Interviewer: The target is a DUF6508 domain-containing protein from Actinomycetes, and the binder is an antibody Fv, made of VH and VL.
Target sequence: MDAIPLIAAGIELLESGYVVEWTPSRETASGTITMPYPRYDSRLLEALSSASQLVGTDFDYVSHVDEVAGLNVKEMSRANLSTFLTWVQRSERFCDGAIDGFVQDGRVLQALRRAIELGSNAGARPMS
Starting binder, VH and VL: VH: EVQLVESGGGLVQPGGSLRLSCAASGFISSFDDIVWVRQAPGKGLEWVAFIDLNIDNKYYADTMKGRFTISRDNSKNTLYLQMNSLRAEDTAVYYCTREEYYRGRFDVWGQGTLVTVSS VL: DIQMTQSPSSLSASVGDRVTITCSASSSVTYVYWYQQKPGKSPKPWIYRTSYLESGVPSRFSGSGSGTDFTLTISSLQPEDFATYYCQHFGIFTATFGQGTKVEIK

Computed backbone of the complex, before any changes:
Amino acid sequence: MDAIPLIAAGIELLESGYVVEWTPSRETASGTITMPYPRYDSRLLEALSSASQLVGTDFDYVSHVDEVAGLNVKEMSRANLSTFLTWVQRSERFCDGAIDGFVQDGRVLQALRRAIELGSNAGARPMS
Amino acid sequence: EVQLVESGGGLVQPGGSLRLSCAASGFISSFDDIVWVRQAPGKGLEWVAFIDLNIDNKYYADTMKGRFTISRDNSKNTLYLQMNSLRAEDTAVYYCTREEYYRGRFDVWGQGTLVTVSS
Amino acid sequence: DIQMTQSPSSLSASVGDRVTITCSASSSVTYVYWYQQKPGKSPKPWIYRTSYLESGVPSRFSGSGSGTDFTLTISSLQPEDFATYYCQHFGIFTATFGQGTKVEIK
Repeated sequence: MDAIPLIAAGIELLESGYVVEWTPSRETASGTITMPYPRYDSRLLEALSSASQLVGTDFDYVSHVDEVAGLNVKEMSRANLSTFLTWVQRSERFCDGAIDGFVQDGRVLQALRRAIELGSNAGARPMS
Repeated sequence: EVQLVESGGGLVQPGGSLRLSCAASGFISSFDDIVWVRQAPGKGLEWVAFIDLNIDNKYYADTMKGRFTISRDNSKNTLYLQMNSLRAEDTAVYYCTREEYYRGRFDVWGQGTLVTVSS
Repeated sequence: DIQMTQSPSSLSASVGDRVTITCSASSSVTYVYWYQQKPGKSPKPWIYRTSYLESGVPSRFSGSGSGTDFTLTISSLQPEDFATYYCQHFGIFTATFGQGTKVEIK
């Protein structure tokens, strides 16, 4: 599947006022307590993955995260955006709701828009 | 209900090659990771390699780099582990497992397939 | 790489005993995951994010710890708890398992 339509669907979702749903805490049959955790819409997750397909994945993002953390997402280079998108997506493994934090502060929407710009050559010369 | 089934194990000589398969049934999200984990006889679990199903990114443990290659056939919902230049220490049961994207745990495991590297 | 070291490597205990397995990381980690494996079977997820039991895991199991030191405890050992238990940590794109602790019932 072409990445750009999937990214655009995520942008449309976010622009419609999408709010991340969190599961409630509940007690299981064995007596344990489940933690609340986010249920992200598949369109959001697909858009993030497709954006990384388009601009790349930074497998060494931990050493680069300080560089991108303060940058304006709308103006990031391809390399910086790949670091940022990797950071956003992999952070969820260490903190439930990490992606929701980036959604709420507007940086996911900015990153998806920037990925389309970079992937469509909107910010680069058409030749070379 | 997701199921993973490994196949392709067997006896192979040192320096030989073998291709393992991991067939998935049921729903697997395009943004889940599939991970190969192995276990030598009487030993513990060792991570081998992963593939991000959405963007086809692949990562290998340092001891396997250059010898093992992951590939997939989306038409058959199957992943492959191509193992080359096999050594006796590669003898193990090989599992494929799913790492659930947003919860970060190995929640679905196959039954395993045995690879024996012996003269 | 972070190394995960389990202690003891094996133990024998009687039904009803309290059993404690430790898992030590070579440097600070956020969460530890535990798996139960019975002979001839694939591992089963058992405890996630240090202290939360997977569905169907009996309440006699508990997990705790922080920083570099983590434990799995069985408050009253039962015959079905005979198994090997593995701790595990996720790196960014990798996973590291402890060497395992085999629990044998006398």
Every structure and every effect on binding discussed here is computed, read from a prediction model's scoring of the interface, and none is measured.

Interviewer: Numbering each chain sequentially, the first trial puts Thr94Ser into VL, in CDR-L3. What does it do to the interaction with the target?

Designer: It is predicted to loosen it, so the starting design remains the baseline. The contacts can't say why: neither version is placed on the target with any confidence. The change itself is small, removing one methyl group and keeping the hydroxyl.

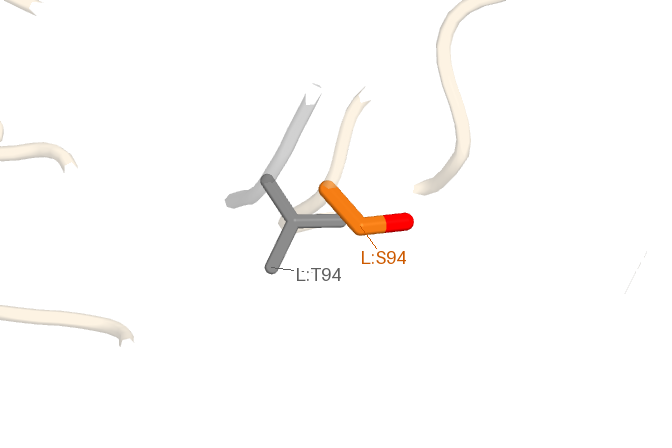
VL Thr94Ser, with the old side chain in gray and the new one in orange; no target residue (blue) is close enough to be drawn. In every panel, a dashed line is a polar contact in that particular model; the description keeps to bonds found in a majority of the models.

Interviewer: Next is VL Phe90Asn, also in CDR-L3. Is the complex more or less stable?

Designer: Less stable, by prediction, and the baseline stays. A large aromatic ring gives way to a small polar amide, but again neither version has a trustworthy pose, so the reason stays open.

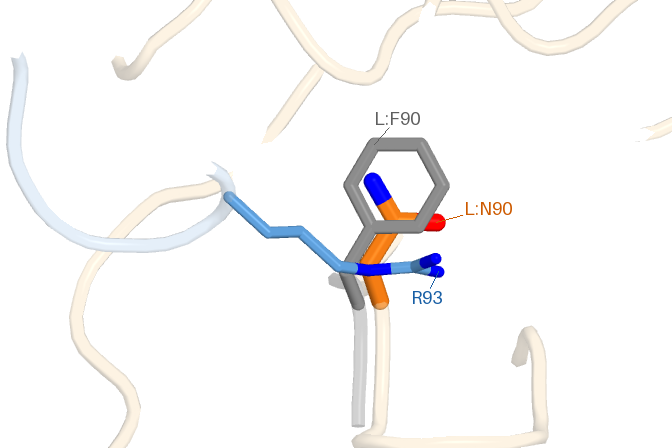
VL Phe90Asn, shown with target Arg93.

Interviewer: This trial combines three mutations: VH Tyr101Leu + VH Arg103Glu, both in CDR-H3, and VL Phe90Asn again. How do you categorise the set?

Designer: Affinity-enhancing, by a large predicted margin, and it becomes the baseline. The model now places the binder confidently. VH Leu101 packs against target Arg90, and its backbone hydrogen-bonds to target Arg93. VL Asn90 also hydrogen-bonds to Arg93, while VH Glu103 only just reaches that residue. Swapping arginine for glutamate plausibly suits a surface rich in arginine, but the three arrive together, so none can take the credit. VL Phe90Asn alone looked worse.

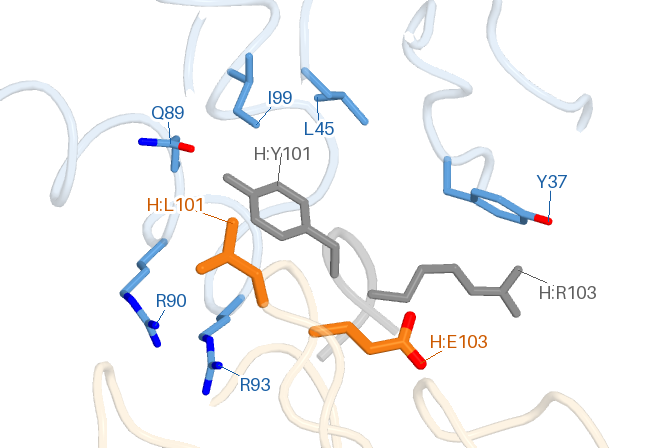
VH Tyr101Leu and Arg103Glu, with target residues Tyr37, Leu45, Gln89, Arg90, Arg93 and Ile99.

Interviewer: Now VH Ile55Leu in CDR-H2 + VH Leu101Val + VL Phe93Tyr in CDR-L3. Would you expect them to help the binder engage the target?

Designer: No, they should hinder it badly, so the baseline holds. Before, VH Ile55 packs on target Ser52 and Phe59, VH Leu101 on Arg90, and VL Phe93 on Tyr61, Thr86 and Arg90. Afterwards the confident pose is gone. All three changes are modest in size, which hints at a closely fitted interface, but the trial can't say which one does the damage.

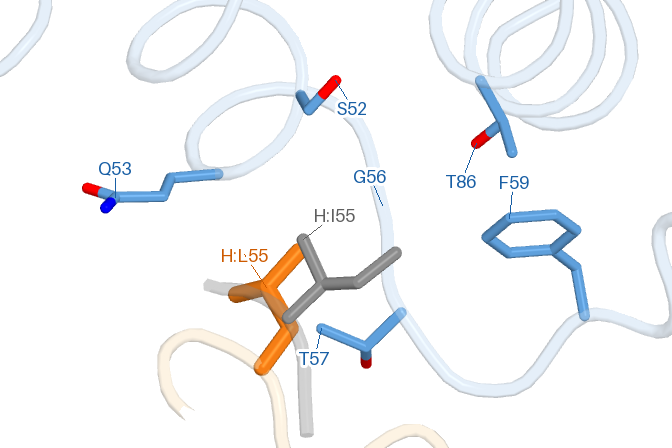
VH Ile55Leu laid onto the earlier design's pose, near target residues Ser52, Gln53, Gly56, Thr57, Phe59 and Thr86.

Interviewer: A single mutation next: VH Asp52Asn, in CDR-H2. Does it make the binder better?

Designer: Probably not; it looks far worse, and the baseline is unchanged. VH Asp52 forms a salt bridge with target Arg90. Asparagine is about the same size but uncharged, so it can't keep that bridge, and the model loses its confident placement. The missing charge is the likely reason.

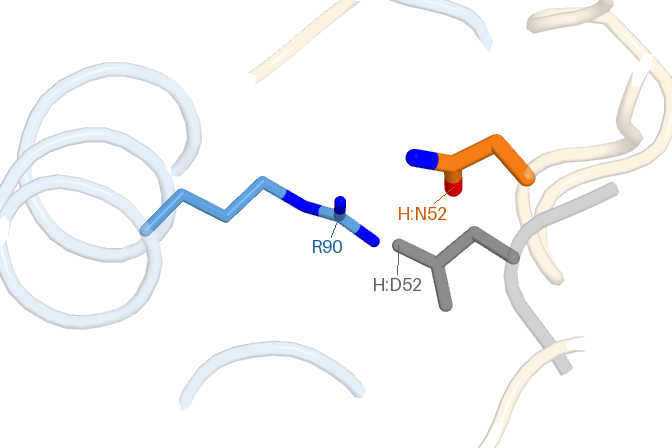
VH Asp52Asn laid onto the earlier design's pose, with target Arg90.

Interviewer: And VH Asp52Glu, which keeps the negative charge? What happens to the interaction?

Designer: It is predicted to loosen greatly as well, so the baseline stays. Glutamate could in principle pair with target Arg90, yet no confident pose survives. Its side chain is one carbon longer, so in this version of the binder the position seems to need both the charge and aspartate's shorter reach.

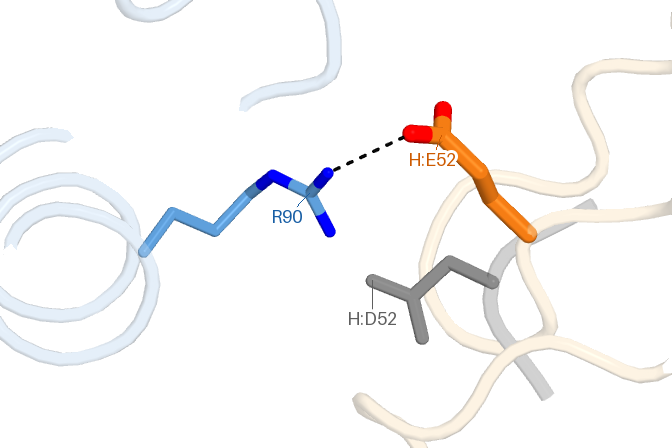
VH Asp52Glu, with target Arg90.

Interviewer: Moving to CDR-L1, VL Tyr31Lys. Is the complex more or less stable?

Designer: More stable, the model predicts, and this is the new baseline. VL Tyr31 hydrogen-bonds to target Asp96 and packs on it. Lysine keeps the packing, adds a salt bridge with Asp96 and hydrogen-bonds to the backbone of target Glu92. A positive charge facing an aspartate is a sensible explanation. The pose also shifts: the salt bridges from VH Asp33 to Arg93 and from VH Asp52 to Arg90 both disappear, so the gain comes despite those losses.

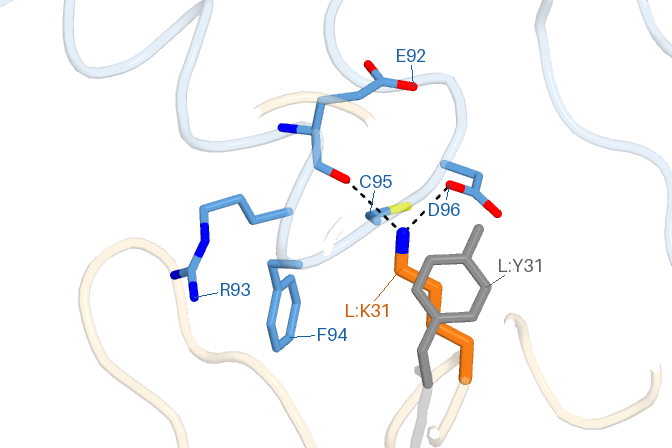
VL Tyr31Lys, with target residues Glu92, Arg93, Phe94, Cys95 and Asp96.

Interviewer: VH Leu101Tyr restores the starting residue in CDR-H3. How do you categorise it?

Designer: Affinity-reducing, by prediction, so leucine stays in the baseline. Leu101 packs on target Arg90 and Arg93; the tyrosine packs on Gln89 and Arg90 instead, giving up Arg93. The bulkier, more polar ring probably fits less well here. This trial isolates the position, and it favors leucine over tyrosine.

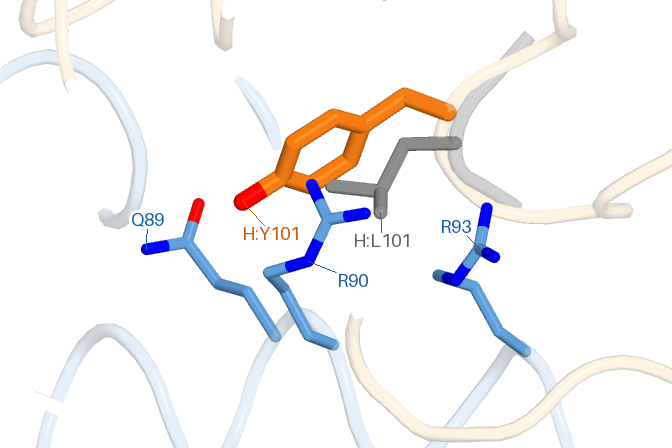
VH Leu101Tyr, with target residues Gln89, Arg90 and Arg93.

Interviewer: What about VL Ile92Asp, in CDR-L3? Should it help engagement?

Designer: No, it should hinder it severely, and the baseline stands. On paper the aspartate does well: it gains a salt bridge with target Arg90 and a hydrogen bond to Tyr61. But the backbone hydrogen bond to Arg93 goes, and so does packing elsewhere, including VH Phe50 on Arg90 and VL His89 on Phe94. Perhaps placing a charge where a greasy side chain sat costs more than the new bridge returns.

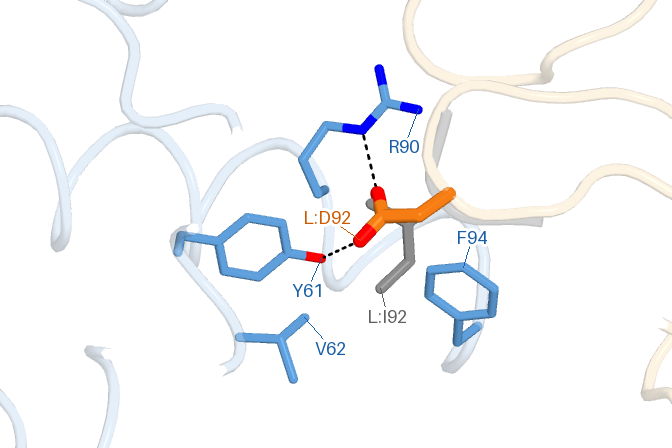
VL Ile92Asp, the old binder laid onto the new pose, with target residues Tyr61, Val62, Arg90 and Phe94.

Interviewer: VL Arg49Asn, in CDR-L2: does it make the binder better?

Designer: Probably not; it looks worse, so the baseline keeps its arginine. VL Arg49 forms a salt bridge with target Asp96 and packs on Tyr37. The shorter, neutral asparagine loses the bridge and only grazes Tyr37. VL Lys31 also drops its hydrogen bond to the Glu92 backbone. Lost charge and reach are the likely cause, even though VH Asp33 regains a salt bridge with Arg93.

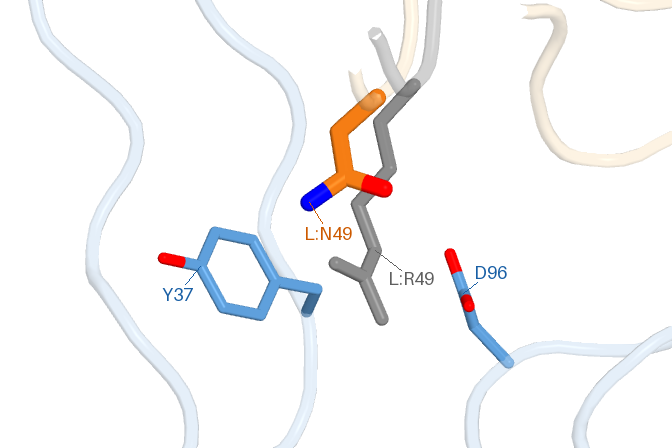
VL Arg49Asn, with target residues Tyr37 and Asp96.

Interviewer: Another triple: VH Ile55Arg + VH Leu101Gly + VL Phe93Tyr. What does it do to the interaction?

Designer: It is predicted to loosen it greatly, and the baseline is kept. VH Ile55 packs on target Ser52 and Gln53, but the arginine packs on Gly56. Gly101 keeps only a backbone hydrogen bond to Arg93, and VL Tyr93 makes slight contact where Phe93 packs on Val62. Lost nonpolar packing is a fair overall reading, with the blame undivided.

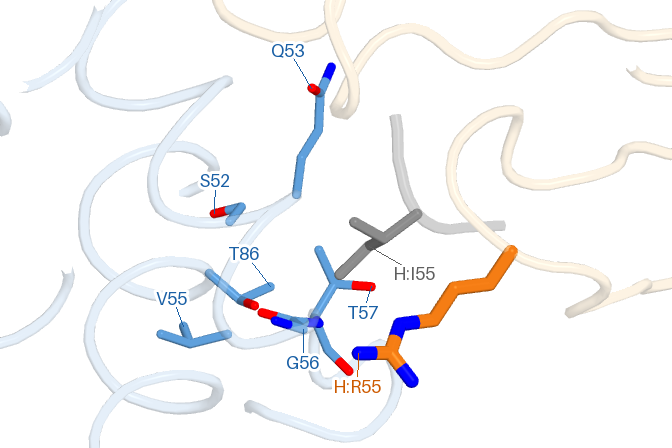
VH Ile55Arg, with target residues Ser52, Gln53, Val55, Gly56, Thr57 and Thr86.

Interviewer: Back to CDR-L1 with VL Lys31Trp. More stable or less?

Designer: Far less stable, by prediction, and lysine stays in the baseline. Tryptophan has no charge to pair with target Asp96, and it is much bulkier. The confident pose vanishes with it, whereas the earlier, smaller Tyr31 still allowed one.

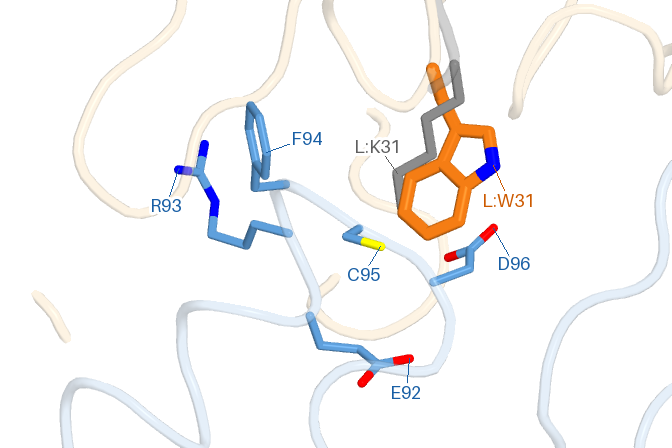
VL Lys31Trp laid onto the earlier design's pose, with target residues Glu92, Arg93, Phe94, Cys95 and Asp96.

Interviewer: VL Thr94Ser returns, now on a much-changed binder. How do you categorise it?

Designer: Affinity-enhancing this time, the model predicts, and it enters the baseline. Its own contact is the same before and after: a backbone hydrogen bond to target Arg93. Elsewhere VH Phe50 now packs on Arg93 and VL Ile92 on Trp87, while VH Tyr102 loses contact with Gln89. That mixture doesn't clearly explain the gain. The reversal does show that a mutation's effect can depend on the binder around it.

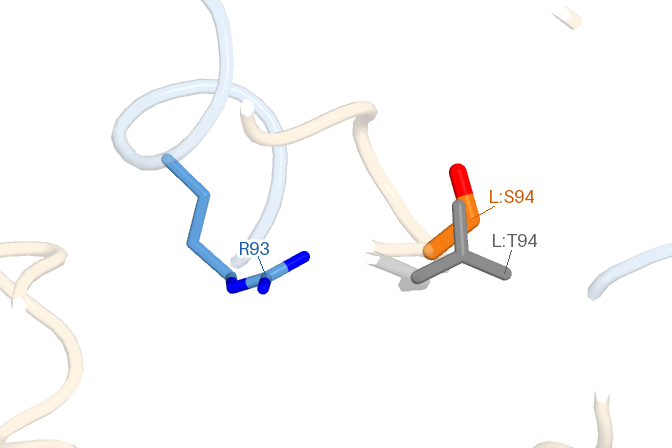
VL Thr94Ser in the later design, with target Arg93.

Interviewer: And VH Phe31Tyr in CDR-H1 + VH Tyr102His in CDR-H3 + VL Asn90Glu? Should they help engagement?

Designer: No, they should hinder it strongly, so the baseline stays. Tyr31 keeps the packing on target Leu45, Glu46 and Ser49 and adds a hydrogen bond to the Glu46 backbone. Glu90 swaps a hydrogen bond to Arg93 for a salt bridge. But His102 loses Ile99, and VH Glu99 and Leu101 stop packing on Arg93. The new polar contacts evidently don't compensate, and the trial can't separate the three.

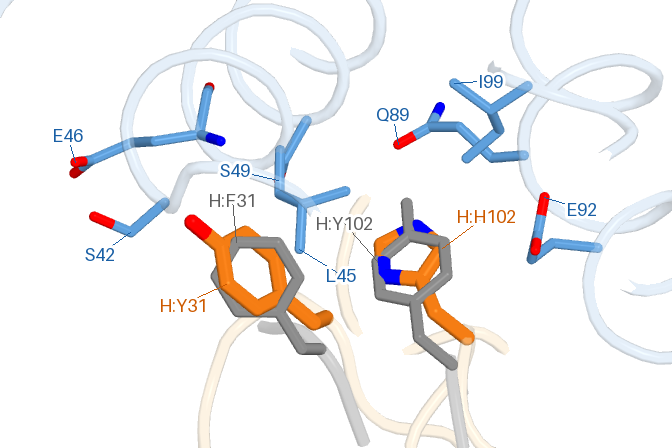
VH Phe31Tyr and Tyr102His, with target residues Ser42, Leu45, Glu46, Ser49, Gln89, Glu92 and Ile99.

Interviewer: So which design finishes on top?

Designer: The baseline from the second VL Thr94Ser trial. It carries VH Tyr101Leu + VH Arg103Glu + VL Tyr31Lys + VL Phe90Asn + VL Thr94Ser, and is predicted to be far better than the start, with a confident interface.
Final binder, VH and VL: VH: EVQLVESGGGLVQPGGSLRLSCAASGFISSFDDIVWVRQAPGKGLEWVAFIDLNIDNKYYADTMKGRFTISRDNSKNTLYLQMNSLRAEDTAVYYCTREELYEGRFDVWGQGTLVTVSS VL: DIQMTQSPSSLSASVGDRVTITCSASSSVTKVYWYQQKPGKSPKPWIYRTSYLESGVPSRFSGSGSGTDFTLTISSLQPEDFATYYCQHNGIFSATFGQGTKVEIK

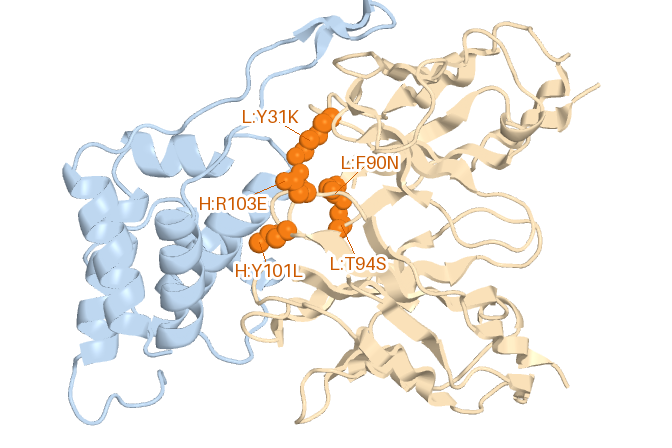
The whole final complex, target in pale blue and binder in pale orange, with the side chains that differ from the start as orange spheres.

Interviewer: What does this target want from a binder?

Designer: The predictions favor positive charge opposite target Asp96: lysine at VL 31, where tyrosine and tryptophan both fare worse, and arginine at VL 49. Around target Arg90 and Arg93 they favor a mix. Leucine at VH 101 beats tyrosine directly, and isoleucine at VL 92 beats aspartate, so an extra acid near an arginine is no guaranteed gain. VH Asp33 and Glu99 supply the final salt bridges to Arg90 and Arg93, though neither was varied.

Aspartate at VH 52 matters in the early pose, but its bridge is absent from the final one, so its role there is untested. Isoleucine at VH 55, phenylalanine at VL 93 and the aromatics at VH 31 and 102 supply packing; keeping them is prudent, but they change only in combinations. Asparagine at VL 90 bonds to Arg93 in the final design, yet looks worse alone at the start. What to avoid, then, is neutralising the charges that face Asp96, putting a charge at VL 92, or assuming that a mutation judged in one background behaves the same in another.